User: Which surface of this bacterial MoaD/ThiS family protein does the antibody Fv cover?

Target: MQIVLRSNFDIAGMQGGDTVELREGASVRSLLDLVAQRCQLTLIDSKSGQIKGSDFTIILNGKEYPFWPQGLATPLQDADVVQILVMPLAGG

Starting antibody: VH: QVQLQESGPGLVKPSETLSLTCTVSGSSVGDYPWHWVRQPPGKGLEGLGVIYLKGMPIYNSALMSRVTISKDNSKSQVSLKMSSLTAADTAVYYCARDDDKTEESVWGQGTTVTVSS VL: DIQMTQSPSSLSASLGDRVTISCSASQGINKSLNWYQQKPDGTVKLLIYYASNLQSGVPSRFSGSGSGTDYTLTISSLQPEDIATYYCQQINYMPDTFGGGTKLEIK

Predicted starting complex, target first:
Amino acid sequence: MQIVLRSNFDIAGMQGGDTVELREGASVRSLLDLVAQRCQLTLIDSKSGQIKGSDFTIILNGKEYPFWPQGLATPLQDADVVQILVMPLAGG
Amino acid sequence: QVQLQESGPGLVKPSETLSLTCTVSGSSVGDYPWHWVRQPPGKGLEGLGVIYLKGMPIYNSALMSRVTISKDNSKSQVSLKMSSLTAADTAVYYCARDDDKTEESVWGQGTTVTVSS
Amino acid sequence: DIQMTQSPSSLSASLGDRVTISCSASQGINKSLNWYQQKPDGTVKLLIYYASNLQSGVPSRFSGSGSGTDYTLTISSLQPEDIATYYCQQINYMPDTFGGGTKLEIK
């Protein structure tokens, strides 16, 4: 299935493209793990299983992460839109 | 019961900076996304931007160089600043809260801003 | 930003008429579309969320449909209190954007 991915930071291997192919029934967690690997970032807190800290805003089809009933286990569907936004680092 | 009240100067001069405040009662400011929307006289609604739970804003791209949205949980306030005003910025300005758990949207009554010499 | 084109810009209809208002997005928005009603006094209410879901307290004569780029709001039997301006809003790709509005008047 094809997922539309938008971000305000560069994701390695996705420059100029805005779609990601994932296996049928993959979750938002699976997408975020892929992004974390490609960006050398930690998006999910390994202890809590939640989105790490105040650094990231994640939006699925217009709805921000805390409002998803299934959380990170939410299954993705073809043509879903995920926007991942990070606050710019000061001095960085 | 959630209530939103916009407040601001009413009349401002061109080239100045607009500062508006949305005062919130009956809701946490930190637990919801907040929007600013304006409506010029006789024209349609125009979204200015949204501020998300952790303070990340997304702005209307045509206005992003001039617009800043912020929030202050301790004051129960959401704020809009807009620099370099012109007569085209004359409008009614609304704040709104989206509750994506209940799919509710609550709007203020709006505040009129006139930009004139 | 995604552009929303709303038609007609104004509409005059008789009580009891079926009214249809259209909204077209510059790209697919996957049903991430809201409909709002703005009364003449400026009060704004959400009618429909995610293209077709009726907000609590909204009369059942209102309905929404559509997919991809093309969406509609329907009023099955126009009532006097439906005098308002109607706006679509996409929330698929933030920042959200509104259509230009449809001013509805009763003949």

Model: It covers a face of strands carrying target Thr57, Ile59, Val81, Gln83 and Leu85, the loop from Asn61 to Glu64, and a helical patch at Phe67. All structures and outcomes here are computed predictions, with no binding measurements behind them. Numbering is sequential along each chain, and heavy or light marks the antibody's residues.

User: If we introduce heavy K101D, should we expect the binder to improve?

Model: No, expect a large decline. Heavy Lys101 rests against target Phe67, whereas with aspartate the antibody cannot be placed reliably on the target. A short, charged side chain may be a poor substitute for lysine's long hydrocarbon stem beside that ring. The starting design remains the current lead.

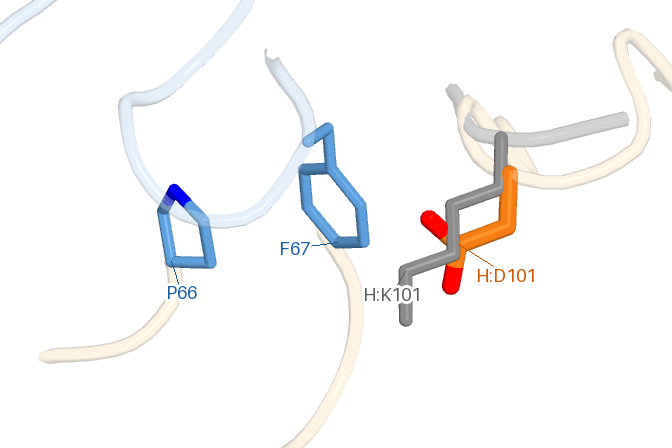
Heavy K101D near target Pro66 and Phe67, with the old side chain gray, the new one orange and target residues blue. Here and below, any dashes link polar atoms that lie close in one sampled model; the discussion ignores those that don't recur across predictions.

User: What's heavy Y52F likely to do to binding?

Model: Likely enhance it, and this becomes the current lead. Both rings lie against target Thr57, Ile59 and Glu64, so shedding the hydroxyl may suit a partly nonpolar site. Elsewhere, light Asn92 gains a backbone hydrogen bond with target Gly62, and heavy Lys54 loses contact with target Ser54.

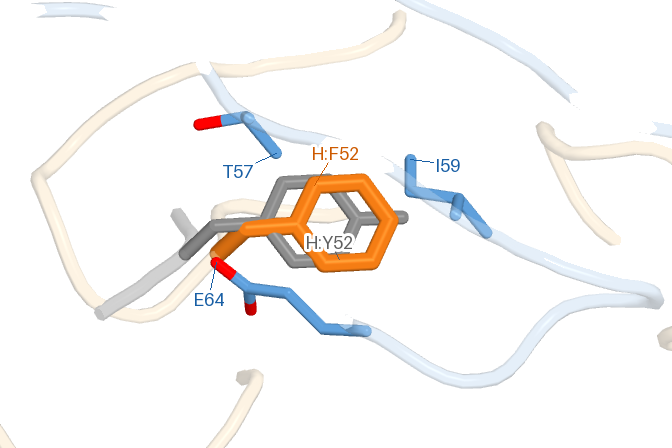
Heavy Y52F with target Thr57, Ile59 and Glu64.

User: Does heavy D100G tend to improve or spoil binding?

Model: It is predicted to do neither, so the current lead stays. Heavy Asp100 leans on target Lys63 and Phe67, which glycine only grazes. New contacts, including heavy Tyr32 against target Phe67, may offset the loss.

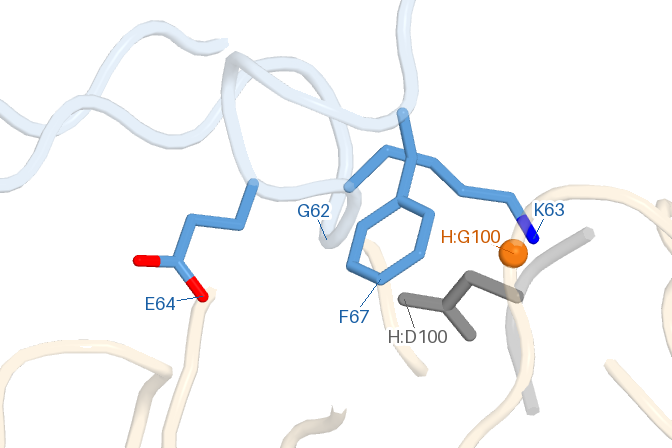
Heavy D100G with target Gly62, Lys63, Glu64 and Phe67.

User: Say what light Y93W does to the interaction.

Model: It loosens the modelled interaction, so tyrosine stays. Tryptophan still touches target Val4, Arg6 and Val81 but lacks tyrosine's hydrogen bond to Arg6. Its bulkier ring may also fit this surface less comfortably.

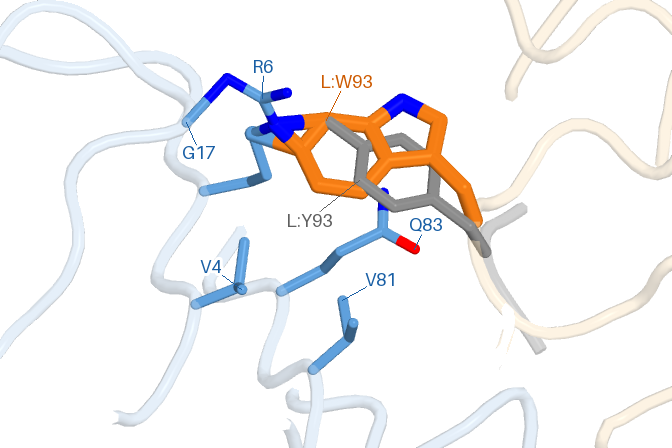
Light Y93W with target Val4, Arg6, Val81 and Gln83.

User: Should we expect an improvement from heavy I58A?

Model: No, expect a decline. Heavy Ile58 meets target Leu85, while alanine makes no lasting contact. Heavy Phe52 now reaches that leucine, but apparently cannot replace the lost hydrophobic packing. Isoleucine is kept.

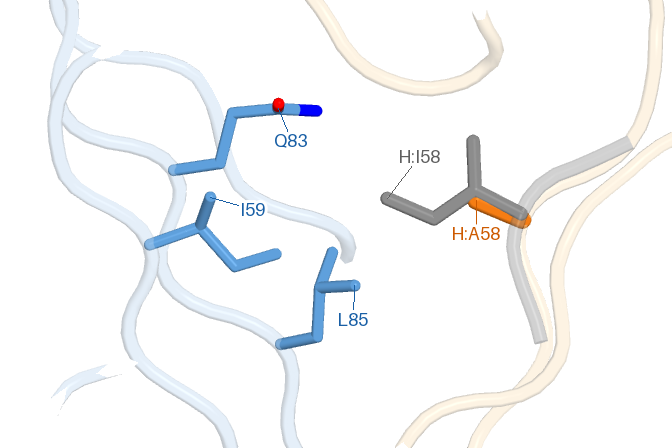
Heavy I58A with target Ile59, Gln83 and Leu85.

User: What is heavy D100Q likely to do?

Model: Likely strengthen binding, and it joins heavy Y52F in the current lead. Glutamine keeps aspartate's contacts with target Lys63 and Phe67 and adds hydrogen bonds to the backbone of target Gly62 and Glu64. Its longer reach and its amide, which both donates and accepts hydrogen bonds, probably suit this loop. Light Asn30 also gains a hydrogen bond to target Asn61.

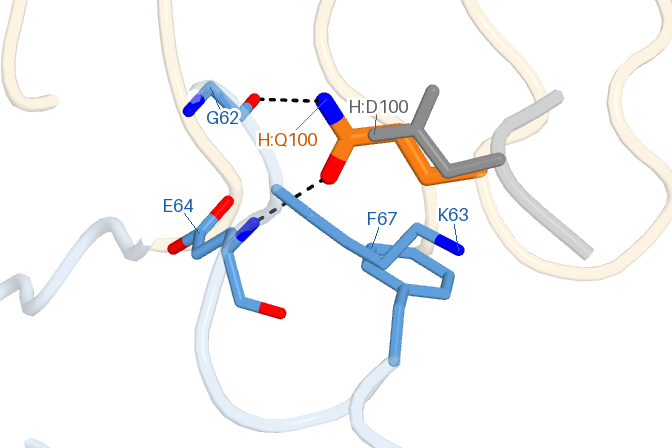
Heavy D100Q with target Gly62, Lys63, Glu64 and Phe67.

User: Would heavy M56N tend to help or harm binding?

Model: Neither, by the prediction, so methionine stays. Heavy Met56 lies across target Thr57, Leu85, Val86 and Met87. Asparagine gives up Val86 but keeps the others and hydrogen-bonds to Thr57, plausibly an even trade.

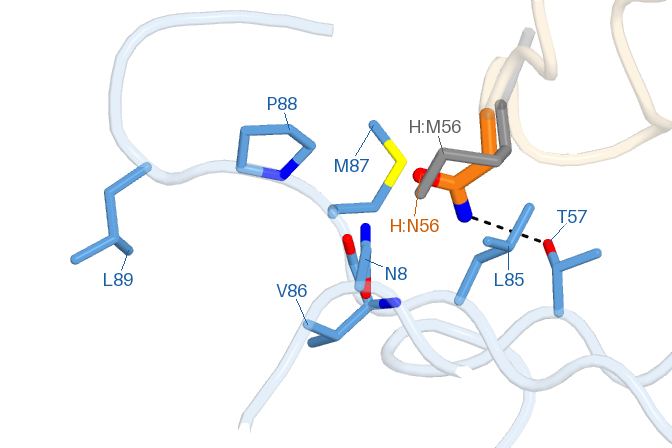
Heavy M56N with target Thr57, Leu85, Val86 and Met87.

User: Tell me what heavy K54Y does to the interaction.

Model: It tightens the predicted interaction and is carried into the current lead. Lysine only brushes target Gly53, Glu64 and Met87, whereas tyrosine settles against Gly53 and Ser54. A flat ring may cover these small loop residues well. Other contacts shift too: light Asn30 moves its hydrogen bond from target Asn61 to Asp80, and light Tyr50 gains one to the backbone of target Asn61.

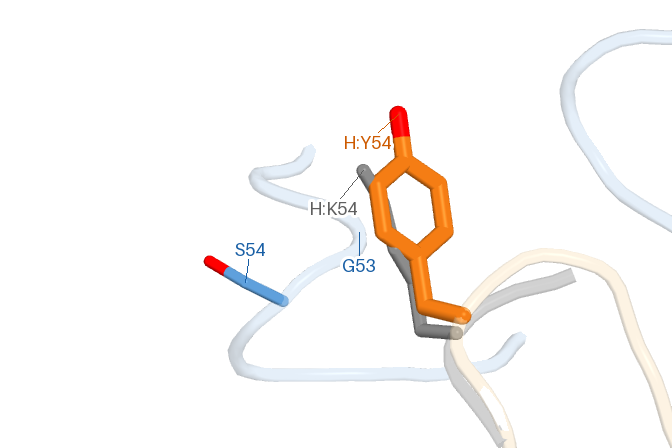
Heavy K54Y with target Gly53 and Ser54.

User: If we introduce light I91T, should the binder improve?

Model: No, expect no meaningful difference, and the current lead stands. Light Ile91 shares a backbone hydrogen bond with target Gly62, while threonine hardly reaches that loop. Neighboring light Asn92 takes up such a bond instead, which may compensate.

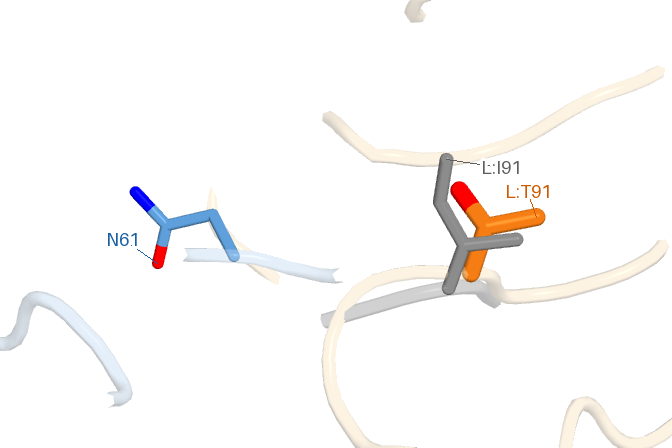
Light I91T with target Asn61.

User: What's the likely effect of heavy F52H on binding?

Model: Likely a sharp drop, so phenylalanine stays. Histidine keeps the contacts with target Thr57, Ile59 and Glu64 and even adds a hydrogen bond to Glu64. Together with the Y52F trial, this suggests that the site prefers a nonpolar ring: a new hydrogen bond may not repay the cost of taking polar atoms out of water.

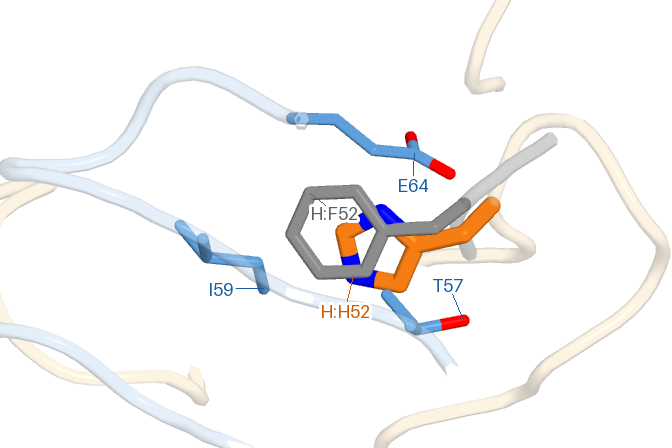
Heavy F52H with target Thr57, Ile59 and Glu64.

User: Does light M94I tend to improve binding or spoil it?

Model: It seems to do neither in the model, and is not kept. Both residues touch target Gly62 and hydrogen-bond to target Gln83 through their own backbone, which probably makes the side chain less important.

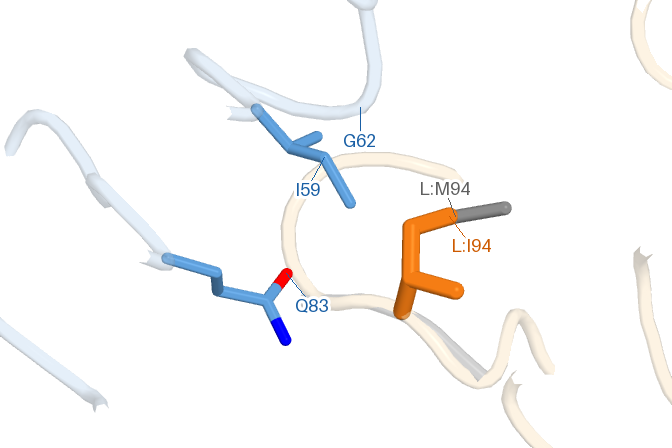
Light M94I with target Ile59, Gly62 and Gln83.

User: Say how heavy Q100E affects the interaction.

Model: It greatly loosens the predicted interaction, so glutamine stays. Glutamate still contacts target Lys63 and Phe67 and bonds to the Glu64 backbone. Its own backbone gains a bond to target Lys63, but the bond to Gly62 disappears. A carboxylate cannot donate a hydrogen bond as the amide does, and its charge may be costly beside backbone oxygens.

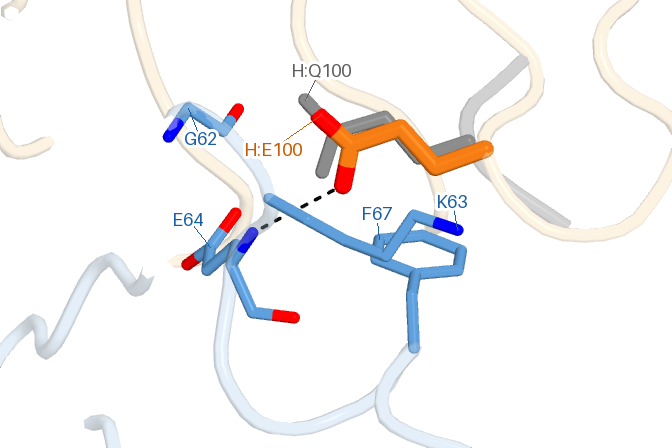
Heavy Q100E with target Gly62, Lys63, Glu64 and Phe67.

User: With light Y93L, should we expect a better binder?

Model: No, expect much the same, and tyrosine is retained. In the current lead, light Tyr93 lies against target Arg6, Val81 and Gln83. Leucine loses Arg6 but keeps the rest, suggesting that a ring is not essential here.

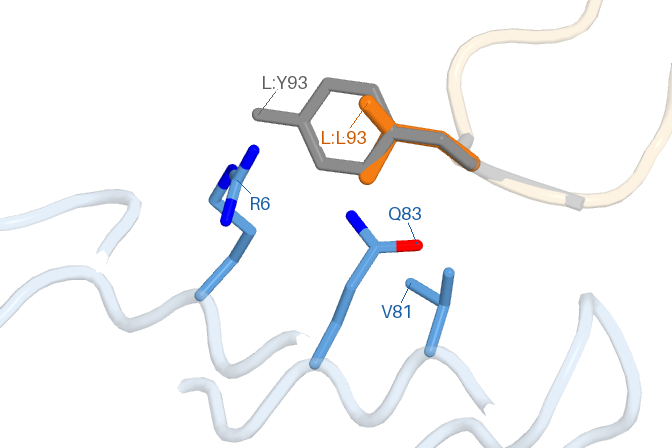
Light Y93L with target Arg6, Val81 and Gln83.

User: What's light Y93F likely to do to binding?

Model: Likely nothing, so the current lead is unchanged. Phenylalanine keeps target Arg6 and Gln83 and loses Val81. The hydroxyl looks dispensable in this lead, which makes bulk a plausible reason for tryptophan's earlier decline.

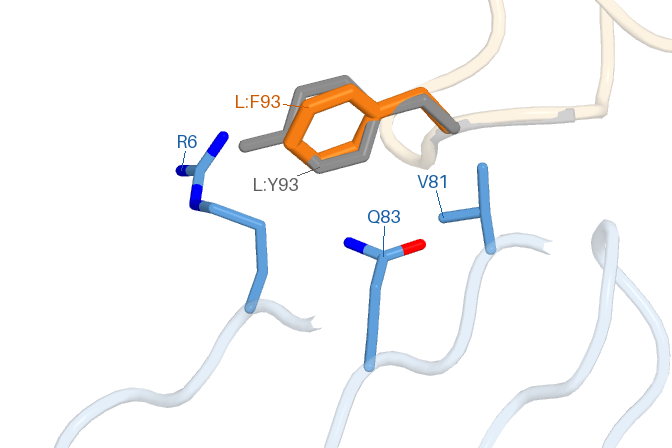
Light Y93F with target Arg6, Val81 and Gln83.

User: Would heavy Y54L tend to improve or spoil binding?

Model: It is predicted to spoil it, so tyrosine stays. Leucine touches target Gly53 and Ser54 too, so the local contacts do not explain the decline. It may cover them less well than a ring, and light Tyr50 and Ile91 also lose their hydrogen bonds to the target backbone.

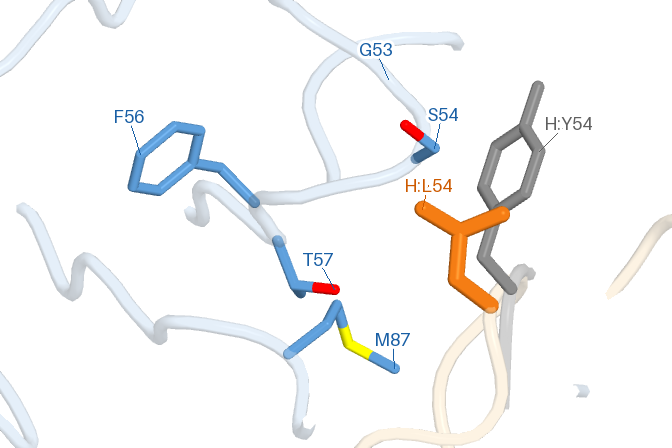
Heavy Y54L with target Gly53, Ser54, Phe56, Thr57 and Met87.

User: Tell me what light M94Y does to the interaction.

Model: Nothing notable; the modelled interaction holds, and methionine stays. Tyrosine keeps methionine's contacts, reaches target Ile59 and hydrogen-bonds to the backbone of target Gly62. Hydrogen bonds lost from light Asn30, Tyr50 and Ile91 may cancel these gains.

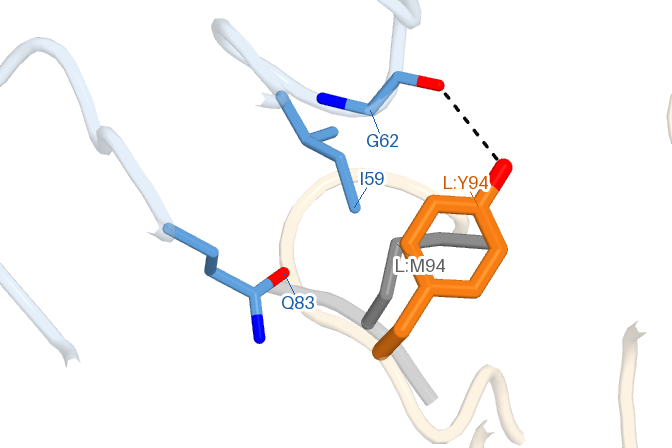
Light M94Y with target Ile59, Gly62 and Gln83.

User: Which design comes out best overall?

Model: The one carrying heavy Y52F/K54Y/D100Q, which is predicted to be far better than the start and has a confidently modelled interface.

Its sequence: VH: QVQLQESGPGLVKPSETLSLTCTVSGSSVGDYPWHWVRQPPGKGLEGLGVIFLYGMPIYNSALMSRVTISKDNSKSQVSLKMSSLTAADTAVYYCARDDQKTEESVWGQGTTVTVSS VL: DIQMTQSPSSLSASLGDRVTISCSASQGINKSLNWYQQKPDGTVKLLIYYASNLQSGVPSRFSGSGSGTDYTLTISSLQPEDIATYYCQQINYMPDTFGGGTKLEIK

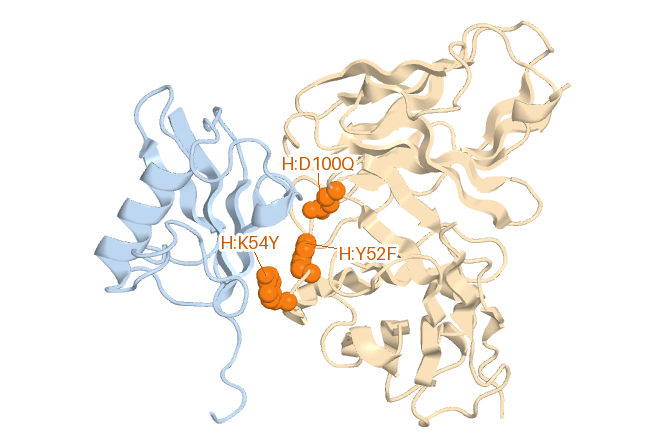
The whole final complex, with the target pale blue, the antibody pale orange and the side chains of heavy Y52F/K54Y/D100Q as orange spheres.

User: What does this target want from a binder?

Model: The predictions favor a nonpolar ring at heavy 52 against target Thr57, Ile59 and Glu64, tyrosine at heavy 54 over target Gly53 and Ser54, and a neutral glutamine at heavy 100 bonding to the backbone of target Gly62 and Glu64. They also favor keeping hydrophobic bulk at heavy 58 for target Leu85, and the long lysine at heavy 101 beside target Phe67. Heavy Pro33 and Leu53 meet that same ring, and heavy Glu103 forms a salt bridge with target Lys63, though no trial tests them.

Heavy 56 and light 91 and 94 tolerate the changes tried, and light 93 accepts leucine or phenylalanine. The predictions argue against histidine at heavy 52, glutamate at heavy 100 and aspartate at heavy 101 most strongly, and also against leucine at heavy 54, alanine at heavy 58 and tryptophan at light 93.